Q: The target is acylphosphatase from Bacteroidota: MNSLTRAGITVSGRVQGVGFRMWVKHQARSLDLSGFVRNCPDGSVYVEAEGGKEHVMQLISLCSTGPERSQVVDISYSFMPPTGTPEFIIR

The starting binder is a nanobody, numbered sequentially along its chain: QVQLVESGGGLVQAGGSLRLSCTASGYTGIIVIMAWYRQAPGKERELVAAIFLDGSTVYADSVKGRFTISRDNTKNTVSLQMDSLKPEDTAVYYCNAAIRPGGTVKIRVFWGQGTQVTVSS

Co-folded model of the target and the binder:
């Protein structure tokens, strides 16, 4: 299957200052996903991830839990058109 | 008060099978994701399998072909059928659910207390 899926993901809780962005980059790259992760001014973390549908869905599930130092209280996600992004970065 | 209750863990010889169950109660709204995670001693917690509201499933590469996640919507139960078990599957298995409570747009995340699975060689 070579069609692309892209999702936007927002997590909130104790998610900044706990290694969340580095952790997401590691997970996304191991899943062959491109996109980005950034901290938001309101204390949340925002992720966009693009790749095979199964791997995008795996990343959504992973973000709902976060790394062990984090405490995710809420997650939201939605799908959007792919952009053809070549790599995964921290913004 | 939301509760996730796991059952079905235990001791089994390599090559054997176990079926884990997790029942969600005390919530309103819609369960968007139910998942199993596991954590072995000295290792990070890892996603094992997840099932989404639309019925889509995902599996860790290490368990594909051996484990099957399924959901019984009439009982709000997710199950993990674990076949061809190996000693490296030994871990505490945790149920996890992402739930959108009624009257809200945000998804809340809940964990069970975990159930031990031990696979002897």
């Amino acid at each position: 299957m070579n069609s692309l899926t892209r999702a936007g993901i927002t997590v909130s809780g104790r998610v900044q200052g706990v290694g969340f962005r580095m952790w997401v980059k590691h997970q996304a790259r191991s899943l062959d996903l491109s996109g980005f992760v950034r901290n938001c001014p309101d204390g949340s973390v925002y992720v966009e991830a693009e790749g095979g549908k199964e791997h995008v869905m795996q990343l959504i599930s992973l973000c709902s839990t976060g790394p062990e130092r984090s405490q995710v209280v809420d997650i939201s996600y939605s799908f959007m058109p792919p952009t053809g992004t070549p790599e995964f970065i921290i913004r | 008060q939301v509760q996730l209750v796991e059952s079905g863990g235990g001791l089994v010889q390599a090559g054997g099978s176990l079926r884990l169950s997790c029942t969600a109660s005390g919530y309103t709204g819609i369960i968007v994701i139910m998942a199993w995670y596991r954590q072995a001693p000295g290792k990070e917690r890892e996603l094992v399998a997840a099932i989404f509201l639309d019925g889509s499933t995902v599996y860790a590469d290490s368990v594909k072909g051996r484990f099957t996640i399924s959901r019984d919507n009439t009982k709000n139960t997710v199950s993990l059928q674990m076949d061809s078990l190996k000693p490296e599957d030994t871990a505490v298995y945790y149920c996890n659910a992402a739930i959108r409570p009624g009257g809200t747009v945000k998804i809340r995340v809940f964990w069970g207390q975990g159930t031990q699975v031990t696979v002897s060689s």

A: Every structure and binding outcome here comes from prediction rather than measurement.

Q: What happens with Phe52 to Ile, in the binder's CDR2?

A: Predicted binding is greatly reduced. In the parent, the Phe52 ring rests against Met57 on a target helix, whereas the mutant cannot be placed reliably on the target. A smaller, branched side chain probably cannot cover the same surface as the flat ring. The starting design remains the parent.

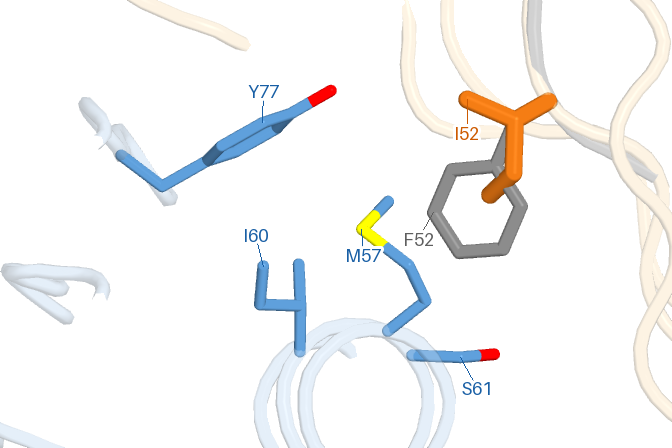
Phe52 to Ile, with the old side chain in gray, the new one in orange, and target Met57, Ile60, Ser61 and Tyr77 in blue. Dashes in these pictures mark polar contacts in a single prediction; only those that persist from model to model count as bonds in the text.

Q: What about Asp54 to Ala in CDR2, with Arg108 to Met in CDR3?

A: That is a large predicted loss. Asp54 only grazes target Lys53, but Arg108 forms a salt bridge with target Asp74 and a hydrogen bond to the backbone of target Val73. Methionine's side chain supplies neither, which may explain why no dependable complex emerges, though the mutations are not tested separately.

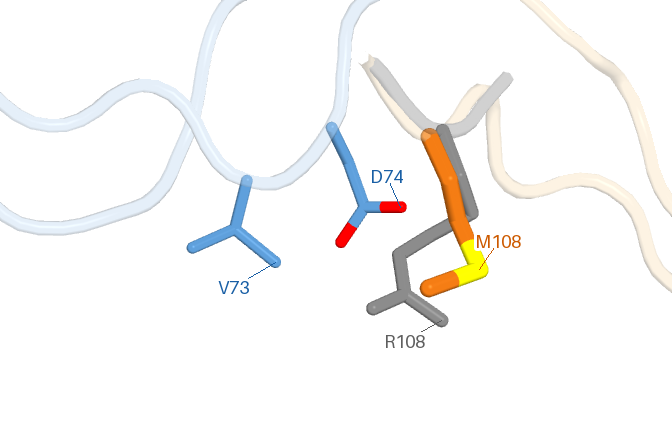
Arg108 to Met, overlaid on the parent's pose beside target Val73 and Asp74.

Q: And Val32 to Gly in CDR1, with Tyr59 to Phe in CDR2?

A: The predicted effect is negative. Val32 lies against target Tyr77, and Tyr59 hydrogen-bonds through its backbone to target Gln58; the mutant's placement is uncertain. Phenylalanine keeps that backbone, while glycine removes a contacting side chain and adds flexibility, so glycine is the likelier, though unproven, cause.

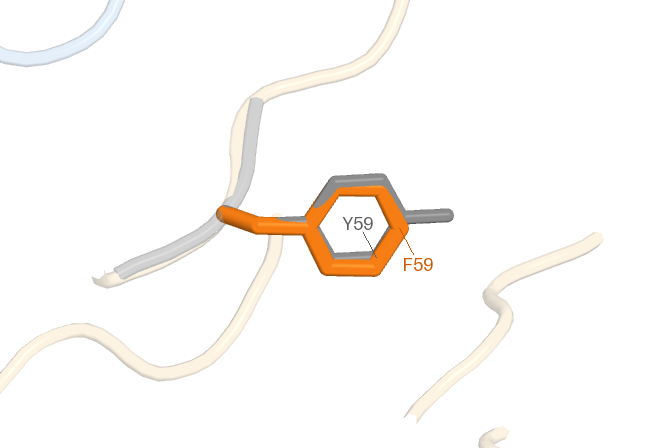
Tyr59 to Phe, overlaid on the parent's pose, with no target residue near enough to draw.

Q: How does Phe52 to Leu fare?

A: It underperforms the parent in silico. The ring that meets target Met57 is gone, and no convincing binding arrangement is found. Leucine is also hydrophobic, which suggests that size or shape matters at this position too.

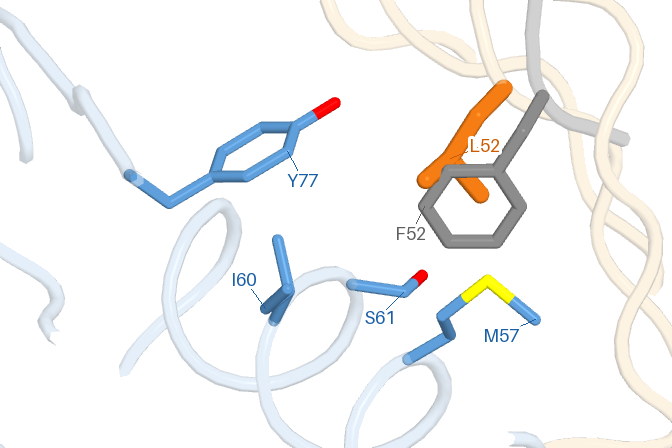
Phe52 to Leu beside target Met57, Ile60, Ser61 and Tyr77.

Q: What comes of Val58 to Leu in CDR2, plus Val109 to Ser in CDR3?

A: Predicted binding is sharply reduced. Binder Val58 sits against target Glu54 and Gln58, and Val109 against target Ser64. The mutant has no trustworthy pose to inspect. Leucine might crowd the helix, or the small, polar serine might give up useful packing.

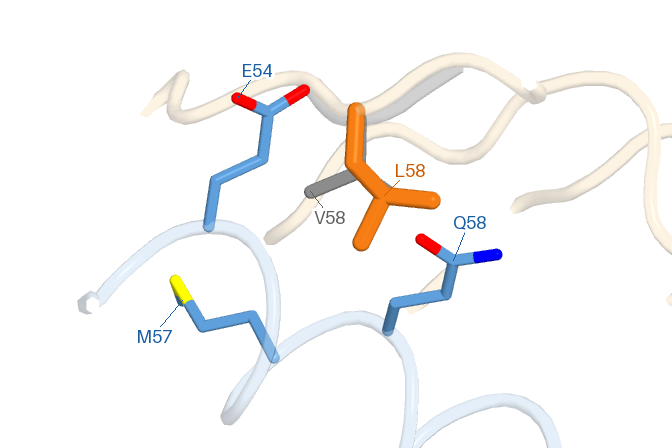
Binder Val58 to Leu near target Glu54, Met57 and Gln58.

Q: What about Ile33 to Leu in CDR1, together with Phe52 to Met?

A: The predicted effect is strongly negative. Ile33 only brushes target Ile60, Ser61 and Tyr77, while Phe52 covers target Met57. With both replaced, the nanobody has no well-defined position. Flexible methionine may be a poor substitute for a rigid ring, but Leu33 could contribute.

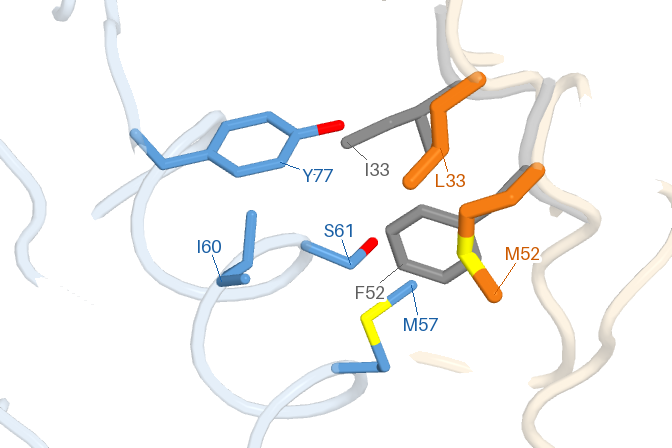
Phe52 to Met and Ile33 to Leu, overlaid on the parent's pose with target Met57, Ile60, Ser61 and Tyr77.

Q: And Ser56 to Thr in CDR2, with Ile107 to Leu in CDR3?

A: This is a large predicted gain, and the mutant becomes the parent. Ser56 hardly reaches target Lys53, whereas Thr56, with its extra methyl group, packs against target Met57. Leu107 keeps isoleucine's backbone hydrogen bond to Ile75 on a target strand, and its packing with Ile75 and Tyr77.

Elsewhere, Phe52 now also reaches target Ile60 and Tyr77, and Val58 reaches target Met57. The hydrophobic surfaces seem to fit more closely, although neither mutation can take the credit alone.

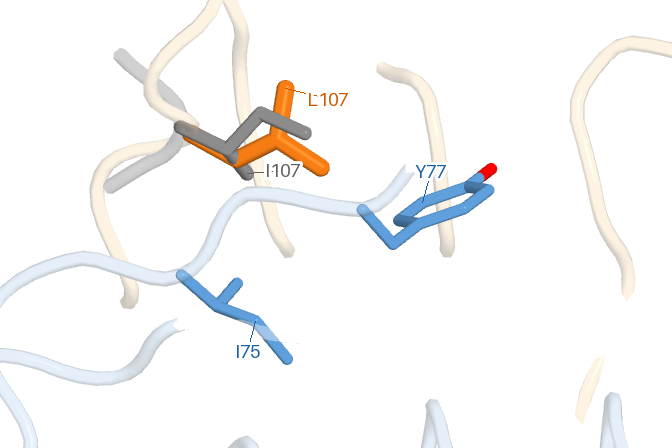
Ile107 to Leu beside target Ile75 and Tyr77.

Q: What do Pro101 to Phe and Thr104 to Ser do, both in CDR3?

A: Predicted binding is improved, so both are carried forward. Neither position touches the target consistently, before or after, so the contacts do not explain the gain. Replacing a constrained proline could alter the loop's shape, but that is conjecture.

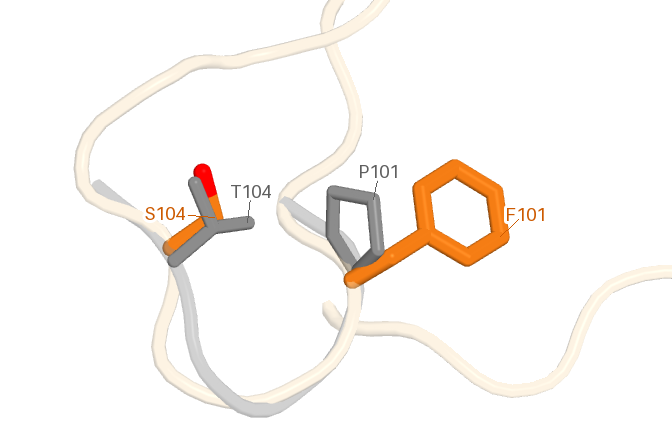
Pro101 to Phe and Thr104 to Ser, with no target residue near enough to draw.

Q: How about Ile33 to Phe with Phe52 to Leu?

A: The pair underperforms by a wide margin in silico. The parent's Phe52 spans target Met57, Ile60 and Tyr77, with Ile33 at the fringe of that patch. The mutant finds no reliable fit, so a ring at position 33 apparently cannot make up for the one removed from 52.

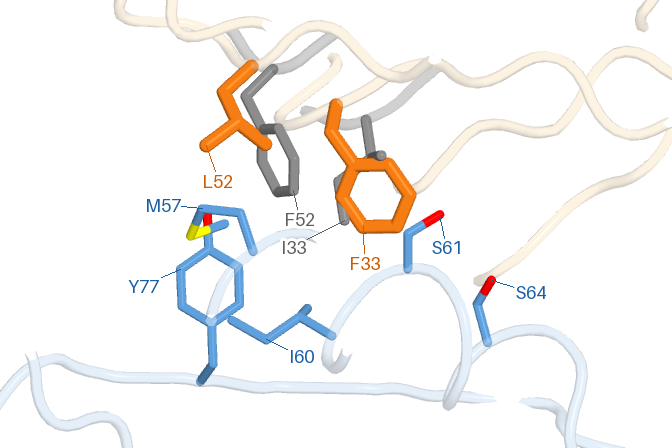
Phe52 to Leu and Ile33 to Phe among target Met57, Ile60, Ser61, Ser64 and Tyr77.

Q: What happens with Val32 to Pro, plus Ala50 to Tyr in CDR2?

A: A large predicted loss follows. Val32 leans on target Tyr77 and Ala50 just reaches target Ser61, but the mutant's contacts cannot be assigned with confidence. Proline may distort CDR1, and tyrosine may be too bulky for the space alanine occupies.

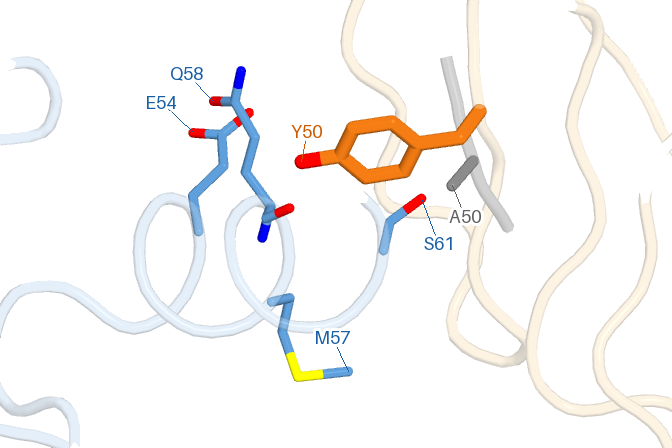
Ala50 to Tyr near target Glu54, Met57, Gln58 and Ser61.

Q: And Phe52 to Ile combined with Leu107 to Val?

A: Predicted binding is greatly reduced. Both parent residues touch target Tyr77, with Phe52 also covering target Met57 and Ile60, and Leu107 target Ile75. No credible complex remains. Shrinking both probably hollows out the patch, though Ile52 already gives a large loss on its own in the starting design.

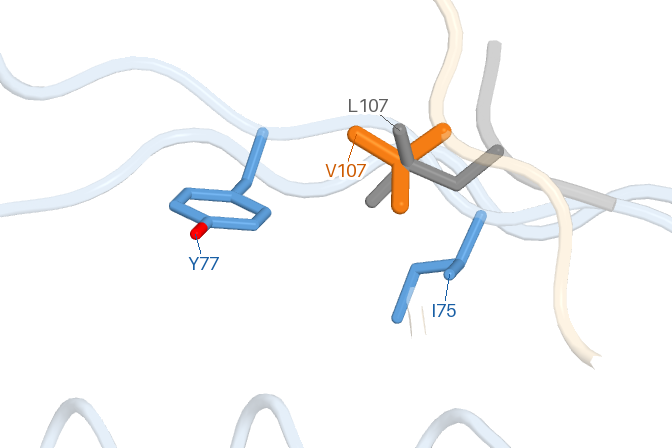
Leu107 to Val beside target Ile75 and Tyr77.

Q: What is the effect of Val58 to Asn with Arg108 to Trp?

A: The predicted effect is strongly negative. Val58 contacts target Glu54, Met57 and Gln58, while the polar Asn58 keeps only Gln58. Trp108 lies against target Val73 and Asp74 but has no charge to sustain arginine's salt bridge to Asp74. Either the thinner packing or the missing charge pair could be responsible.

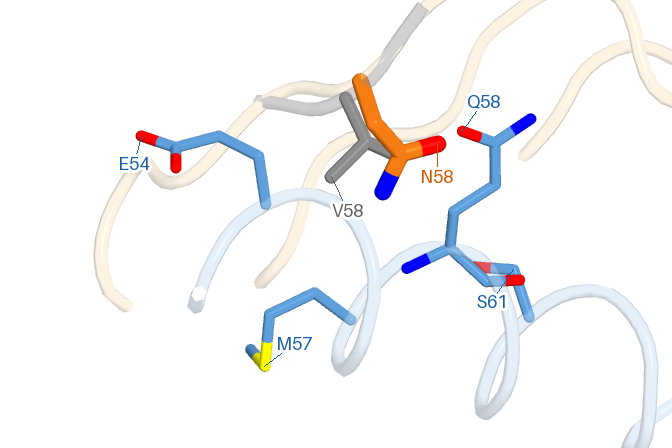
Binder Val58 to Asn near target Glu54, Met57, Gln58 and Ser61.

Q: What about Ile33 to Ser and Ala35 to Tyr, both in CDR1?

A: They bring a large predicted loss. Ile33 skims target Ile60, Ser61 and Tyr77, and Ala35 skims Ser61; the mutant cannot be positioned with any certainty. Light contact need not mean spare room: tyrosine may crowd the interface, while serine may remove hydrophobic support.

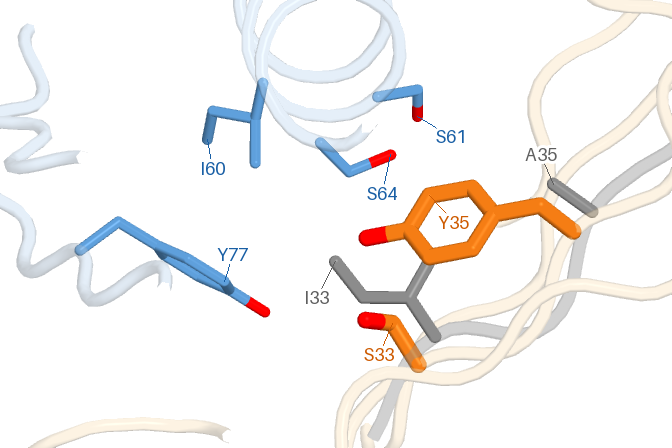
Ala35 to Tyr and Ile33 to Ser with target Ile60, Ser61, Ser64 and Tyr77.

Q: How does Phe52 to Val fare alongside Leu107 to Val?

A: It heavily underperforms in silico. The parent's packing across target Met57, Ile60, Ile75 and Tyr77 gives way to an unresolved arrangement. The valines are plausibly too short to span that surface, but Val107 never appears without a mutation at 52, so its share is unknown.

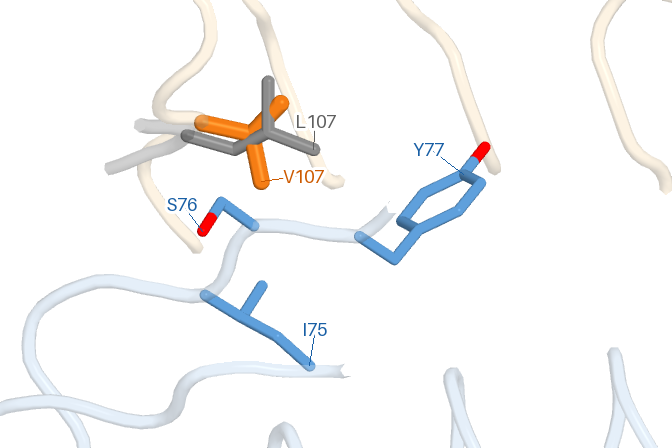
Leu107 to Val beside target Ile75, Ser76 and Tyr77.

Q: And Leu107 to Phe by itself?

A: Predicted binding is essentially unchanged, and the parent keeps leucine. Phe107 preserves the backbone bond to target Ile75 and the packing with Ile75 and Tyr77, and adds target Ser76. Binder Ile33, Arg108 and Val109 also gain packing with target Tyr77, Val73 and Asp74, respectively. The ring appears to fit, but extra contacts do not guarantee a gain.

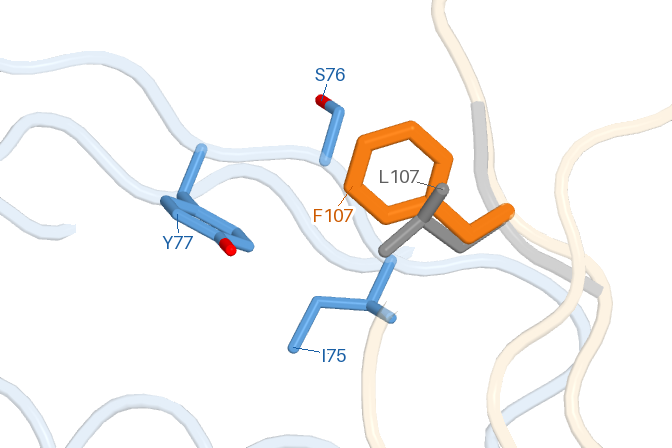
Leu107 to Phe beside target Ile75, Ser76 and Tyr77.

Q: What comes of Phe52 to Met with Val58 to Asn?

A: Predicted binding is steeply reduced. Met52 holds target Met57 but lacks the ring's reach to Ile60 and Tyr77. Asn58 keeps target Gln58 and loses Glu54 and Met57. Thr56 also parts from target Met57, and Leu107 from target Tyr77. The hydrophobic patch seems to loosen as a whole, and a hydrogen bond gained between framework Gln39 and target Glu68 does not compensate.

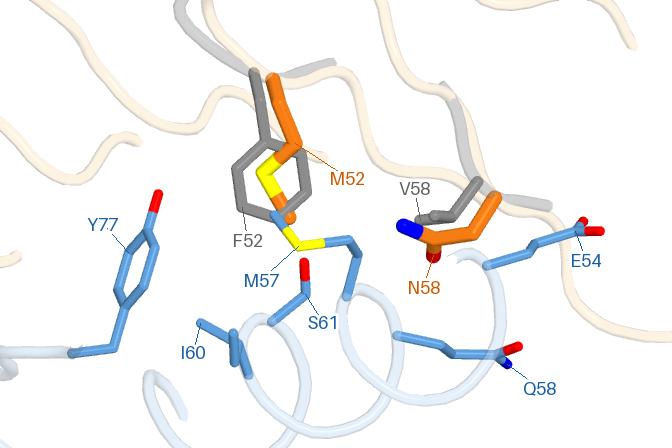
Val58 to Asn and Phe52 to Met among target Glu54, Met57, Gln58, Ile60, Ser61 and Tyr77.

Q: What about Ala98 to Leu in CDR3?

A: It outperforms the parent in silico and replaces it. Alanine scarcely reaches target Ile75, whereas the longer leucine packs against it, probably filling a hydrophobic gap. Framework Tyr37 gains a hydrogen bond to the backbone of target Leu62 and loses one to Thr65, and the Tyr59 backbone gains bonds to target Glu54 and Gln58. The gain comes even though Val32 stops packing with target Tyr77, and Val58 with target Met57.

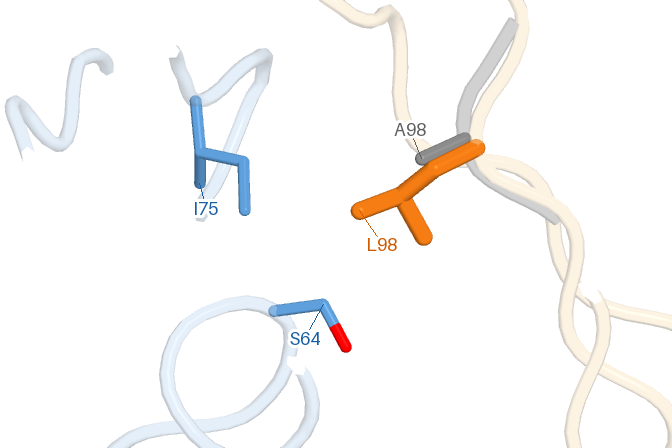
Ala98 to Leu near target Ser64 and Ile75.

Q: Which design comes out best overall?

A: The one carrying Ser56 to Thr, Ala98 to Leu, Pro101 to Phe, Thr104 to Ser and Ile107 to Leu. It shows a large predicted gain over the start, and its interface is modelled with confidence.

Its sequence is: QVQLVESGGGLVQAGGSLRLSCTASGYTGIIVIMAWYRQAPGKERELVAAIFLDGTTVYADSVKGRFTISRDNTKNTVSLQMDSLKPEDTAVYYCNALIRFGGSVKLRVFWGQGTQVTVSS

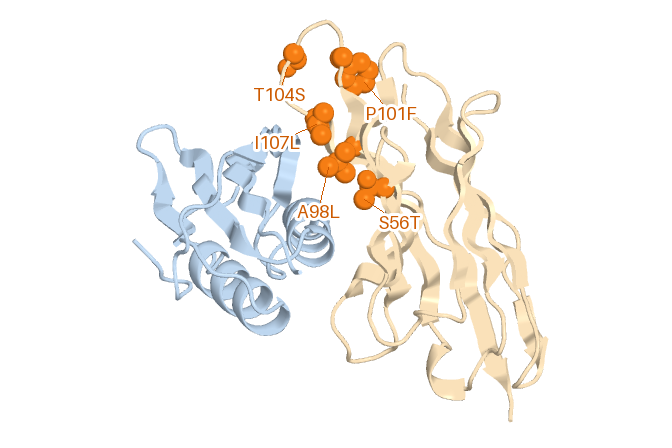
The final complex, with the target in pale blue, the binder in pale orange and side chains that differ from the start as orange spheres.

Q: So what does this target want from a binder?

A: The predictions favor close hydrophobic packing over target Met57, Ile75 and Tyr77. On the binder, that means an aromatic ring at 52, leucine at 98, and leucine or phenylalanine at 107, with the backbones of 107 and Val109 bonding to the target strand. Thr56 and Val58 supply compact side chains against the helix, though Thr56's benefit is seen only together with Leu107.

The framework takes part in the modelled interface too, although no mutant tests it. Tyr37, Leu47 and Trp111 line the target helix from Gln58 to Thr65, and positively charged Lys64 pairs with target Glu54.

The predictions argue most directly against replacing Phe52 with an aliphatic side chain. On the weaker evidence of paired mutations, they also disfavor tyrosine at 35 or 50, glycine or proline at 32, asparagine or leucine at 58, valine at 107, serine at 109, and replacing Ile33 or Arg108.